# Reviewing an antibody interface with a Lachnospiraceae HPr domain

The site on this HPr domain-containing protein from Lachnospiraceae poses a mixed chemical problem. Phenylalanines and leucines project from a helix, with polar and charged groups around them. An antibody Fv has to cover the greasy surface while giving any polar group it buries a substitute for water.

Target sequence: METVKISIPDSEAVNDFVNKTSSFSFDLNLGRGSRIVDAKSFLGVLFLGIGNVCDLSAPKEYMHLVEEKLGEYVVKSASKAS

Starting Fv: VH: EVQLVESGGGLVQPGGSLRLSCAASGFTSGPYIFNWVRQAPGKGLEWVSYIITPGGIIYYADSVKGRFTISRDNAKNSLYLQMNSLRAEDTAVYYCARAELGDDVAGIREHWGQGTLVTVSS VL: DIQLTQSPSSLSASVGDRVTITCQASQDVNIKLNWYQQKPGKAPKLLIYDARYLITGVPSRFSGSGSGTDFTFTISSLQPEDIATYYCQQMNINTPFTFGGGTKVEIK

Every structure here, like every gain, loss or lack of effect, is a computational estimate rather than a measurement. Antibody residues are marked heavy or light, and all others belong to the target. Numbering runs sequentially along each chain, without an antibody numbering scheme. Each design is built on the running best and compared with it.

## The hydrophobic helix and the light-chain flank

Design 1 combines heavy I33->V and light D50->S. Heavy I33, in CDR-H1, rests on L46 and F47. Light D50, in CDR-L2, lies against S41, F42 and L43, hydrogen bonding to S41 and to the backbone of the other two. The pair scores far below the starting design. No reliable binding geometry emerges, and the two mutations' shares of the loss cannot be separated.

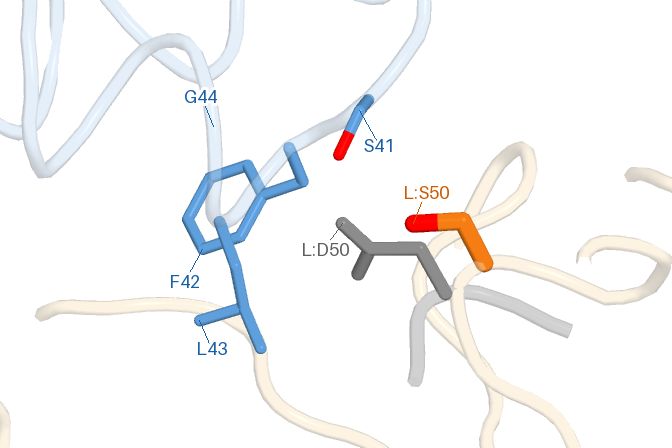
Light D50->S beside target S41, F42, L43 and G44, with the old side chain gray, the new one orange and target residues blue. Each close-up shows one of several predicted models, with close polar atoms joined by dashes; the text counts only contacts that most of the models share.

Design 2 makes light N30->T in CDR-L1 and light R52->W in CDR-L2. The asparagine grazes V18, N19 and S22, and the arginine just reaches K40. Together they are predicted to be deleterious. Threonine keeps only a faint contact with N19, and tryptophan finds no lasting partner. Such marginal contacts do little to explain the drop.

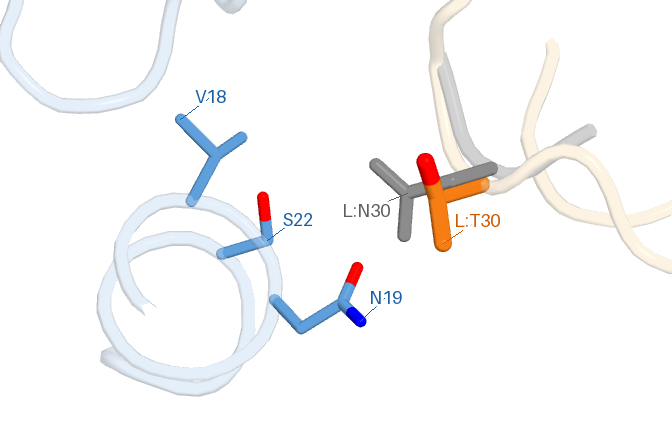
Light N30->T with target V18, N19 and S22.

Design 3 changes only the aspartate that bonds to S41 and the F42 and L43 backbone, through light D50->F. It scores far below the running best. The complex cannot be modelled with confidence, plausibly because a bulky ring cannot accept those hydrogen bonds. Serine, in design 1, may likewise be too short to reproduce them.

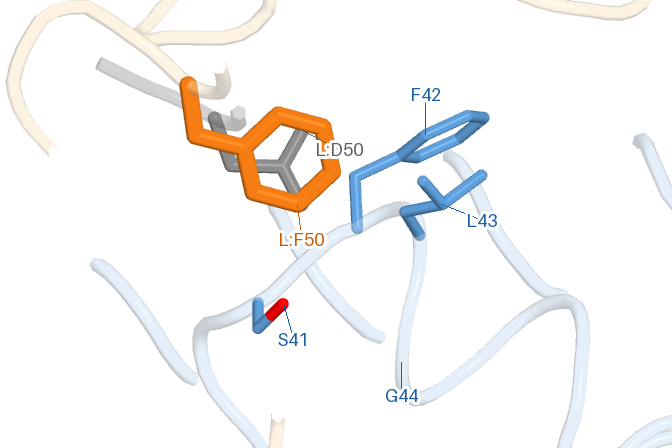
Light D50->F with target S41, F42, L43 and G44.

In design 4, heavy I33->P replaces the side chain covering L46 and F47. The mutation is predicted to be strongly deleterious. Placement of the antibody is again uncertain, so the cause is a guess: proline may distort the loop as well as remove hydrophobic cover.

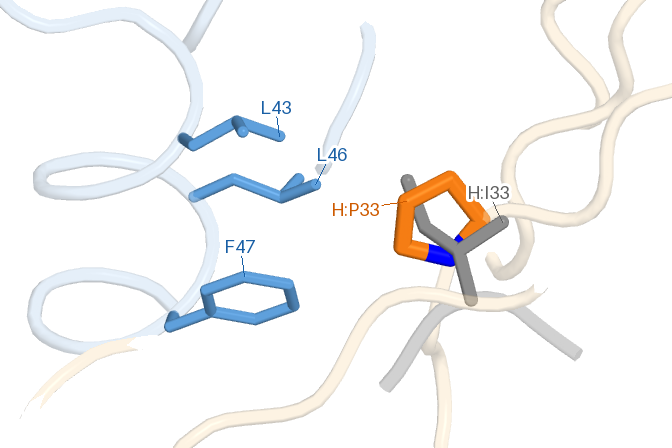
Heavy I33->P with target L43, L46 and F47.

## Around L43, F47 and I50

Design 5 makes heavy L101->M in CDR-H3, where leucine touches R35, F47 and L48. The predicted effect is neutral. Methionine retains R35 and F47 but not L48, suggesting that another flexible hydrophobe can do much the same job.

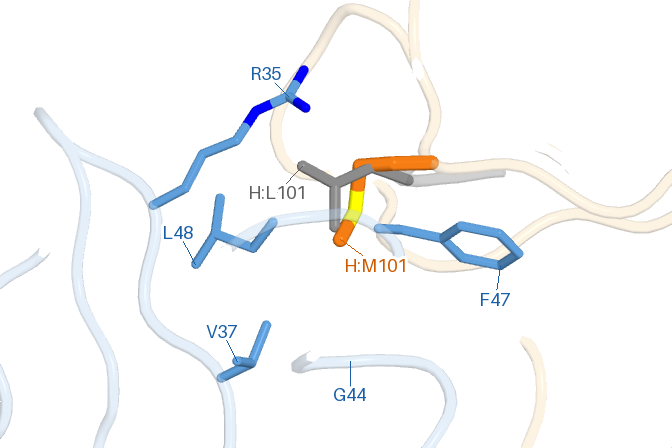
Heavy L101->M with target R35, V37, F47 and L48.

Heavy P54, in CDR-H2, leans on I50, and design 6 tests heavy P54->R. It scores about level with the running best. Arginine also meets I50, perhaps using its aliphatic stem in place of the proline ring.

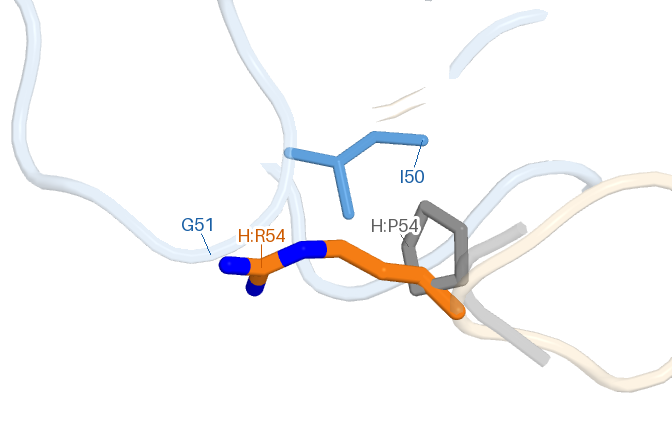
Heavy P54->R with target I50 and G51.

Design 7 applies light Y49->F to a framework residue lying against L43. This is predicted to be neutral. The ring stays on L43, so the hydroxyl seems dispensable. A hydrogen bond also appears between light N30 and N19, with no evident net gain.

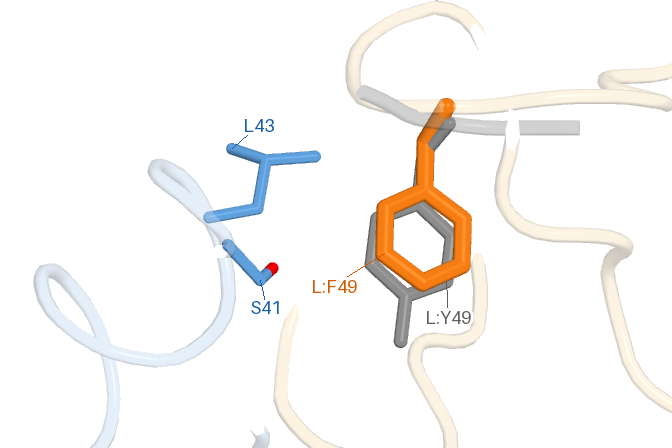
Light Y49->F with target S41 and L43.

Design 8 carries heavy Y32->F at a CDR-H1 position that only brushes F47. The prediction is essentially unchanged. Phenylalanine is just as peripheral, which probably explains why. The starting design remains the running best.

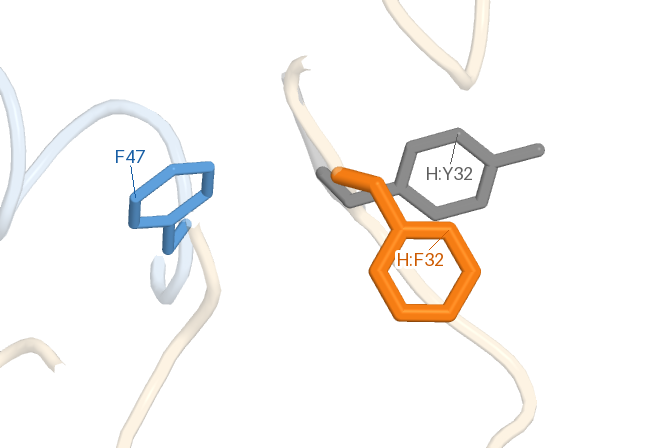
Heavy Y32->F with target F47.

Design 9 pairs heavy P54->Y with heavy A99->L in CDR-H3. The proline contacts I50, and the alanine F47. This design scores above the running best, and both mutations are carried forward. Leucine spans L43 and F47, while tyrosine has no stable target contact here. Fuller coverage of the helix is the likely reason, although neither mutation is tested alone.

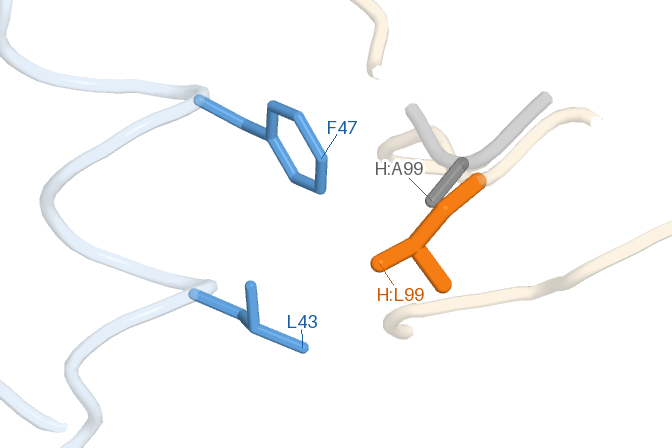
Heavy A99->L with target L43 and F47.

## The polar rim

Design 10 introduces light K32->W in CDR-L1, where lysine hydrogen bonds to N15 and lies along F42. It is predicted to be strongly deleterious. Tryptophan touches V18 and F42 but gives up the N15 bond. Light D50 loses its packing against F42 and L43, and light Y53 its packing against S41, although light R52 gains a salt bridge to D38. The large ring may be displacing CDR-L2.

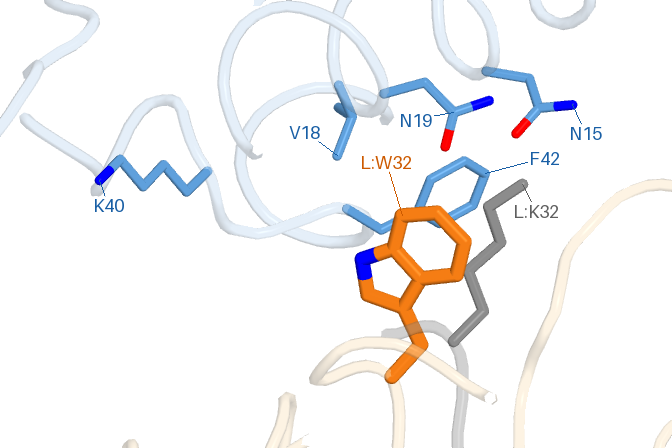
Light K32->W with target N15, V18, N19, K40 and F42.

Design 11 joins heavy L101->D to light Y53->L in CDR-L2. In the running best, the leucine contacts R35, V37, F47 and L48, and its backbone bonds to R35. The tyrosine sits against D38 and S41 and hydrogen bonds to D38. The result scores far below the running best. Aspartate forms a salt bridge with R35 and still touches F47, but light L53 merely skims S41, and the heavy G102 backbone loses its bond to R35. One new charge pair apparently cannot repay the packing and hydrogen bonds lost across both sites.

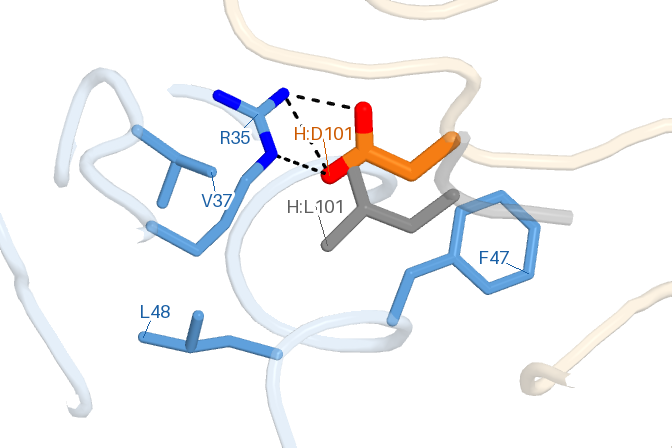
Heavy L101->D with target R35, V37, F47 and L48.

Design 12 makes heavy G55->D at a CDR-H2 position with no persistent target contact. The mutation is predicted to be beneficial and joins the running best. Aspartate hydrogen bonds to both the side chain and backbone of S11, while heavy P31 gains contact with I50 and heavy Y54 with G51. A polar anchor probably helps settle these loops against the target.

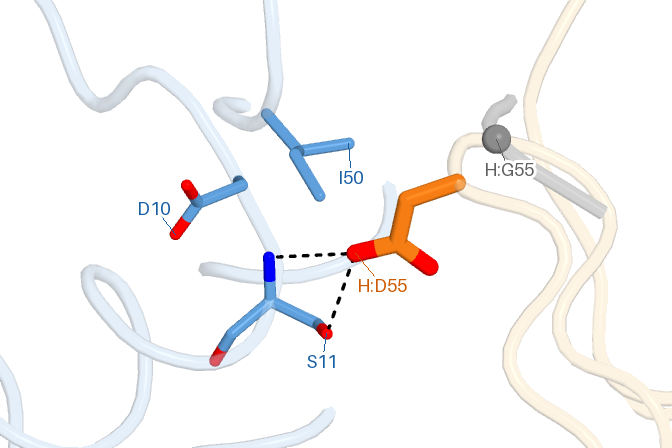
Heavy G55->D with target D10, S11 and I50.

## From F42 along the helix to the I50 loop

Design 13 combines heavy Y54->W with light K32->W. The tyrosine by now bonds to the P9 backbone and covers I50 and G51, and the lysine still engages N15 and F42. This combination scores below the running best. Heavy W54 bonds to S11 and touches L46, F47 and I50, while light W32 meets N15 and F42 without a hydrogen bond. Heavy P31 loses I50, contact with L46 passes from heavy I33 to light I93, and light N30 switches its bond from S22 to N19. Design 10 makes the light-chain mutation the likelier liability, leaving the effect of heavy W54 unresolved.

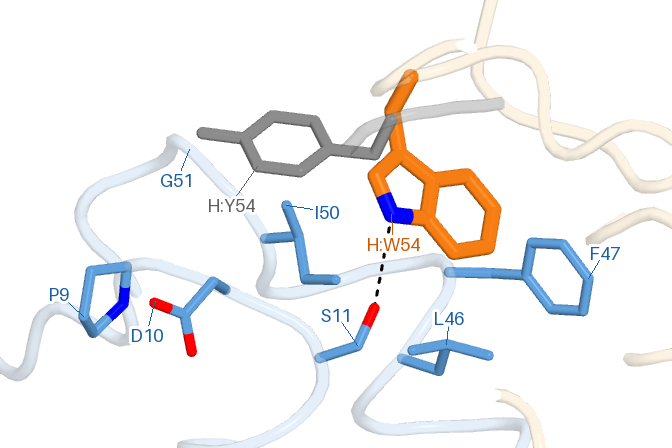
Heavy Y54->W with target P9, S11, L46, F47, I50 and G51.

Design 14 makes heavy P31->V in CDR-H1 and heavy I52->L in CDR-H2. The proline rests on F47 and I50, and the isoleucine scarcely reaches S11. Predicted to be beneficial, the pair is kept. Valine preserves both contacts, and leucine reaches L46. Heavy D55 loses its bond to the S11 backbone, but light N94 gains a bond to S11, the heavy L101 backbone bonds to R35, and light I31 meets F42. Added cover on L46, a more adaptable CDR-H1, or both could account for the gain.

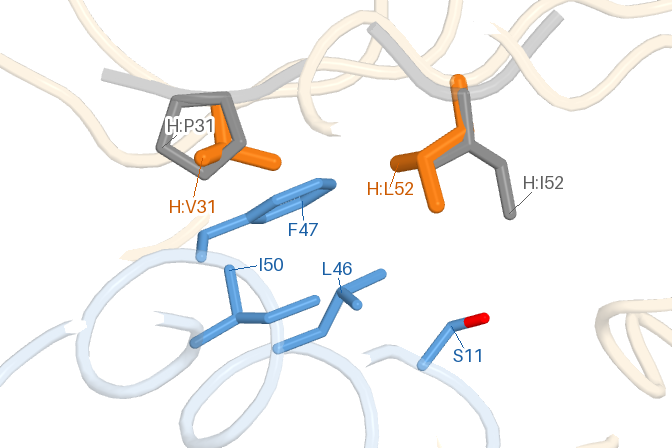
Heavy P31->V and heavy I52->L with target S11, L46, F47 and I50.

Design 15 tests heavy V31->G with heavy L99->F. The valine contacts F47 and I50, and the leucine L43 and F47. It scores far below the running best. Glycine hardly reaches F47, and phenylalanine keeps F47 but loses L43. Heavy L101 also leaves F47, and heavy Y54 loses its bond to the P9 backbone, although heavy D55 regains the S11 backbone and light M91 meets L43. Removing one side chain while enlarging another probably spoils the fit around F47.

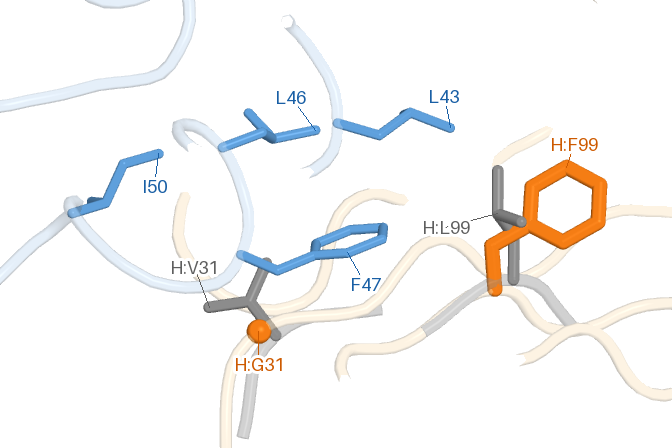
Heavy V31->G and heavy L99->F with target L43, L46, F47 and I50.

## The whole interface

Design 14 is the overall best, scoring far above the start with a confidently predicted interface. It carries heavy P31->V, heavy I52->L, heavy P54->Y, heavy G55->D and heavy A99->L.

Final Fv: VH: EVQLVESGGGLVQPGGSLRLSCAASGFTSGVYIFNWVRQAPGKGLEWVSYILTYDGIIYYADSVKGRFTISRDNAKNSLYLQMNSLRAEDTAVYYCARLELGDDVAGIREHWGQGTLVTVSS VL: DIQLTQSPSSLSASVGDRVTITCQASQDVNIKLNWYQQKPGKAPKLLIYDARYLITGVPSRFSGSGSGTDFTFTISSLQPEDIATYYCQQMNINTPFTFGGGTKVEIK

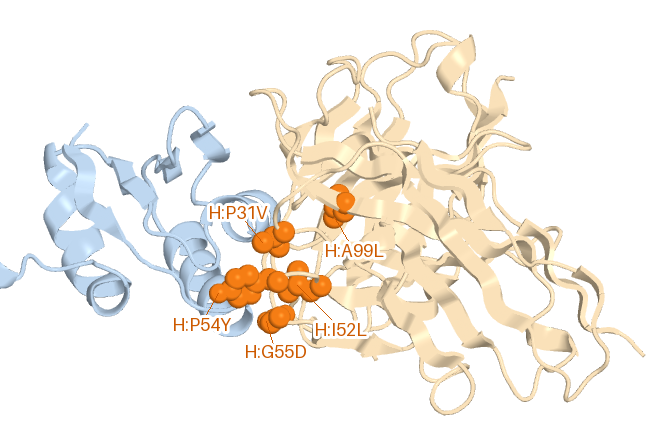
The final complex, with the target pale blue, the antibody pale orange and side chains that differ from the start as orange spheres.

The predictions favor medium-sized aliphatic side chains over L43, L46, F47 and I50, supplied by heavy V31, heavy I33, heavy L52, heavy L99, heavy L101 and the untested heavy I108. Methionine is tolerated at heavy 101, and either tyrosine or phenylalanine serves at light 49. Around this core they favor hydrogen-bonding partners: light D50 for S41 and the adjoining backbone, light K32 for N15, heavy D55 for S11 and, less certainly, light Y53 for D38 and heavy Y54 for the P9 backbone.

They most clearly disfavor phenylalanine at light 50, tryptophan at light 32 and proline at heavy 33. Aspartate at heavy 101, glycine at heavy 31 and phenylalanine at heavy 99 are suspect, though seen only in paired mutations. Overall, the models prefer fuller coverage of the hydrophobic helix that leaves the surrounding hydrogen bonds largely intact.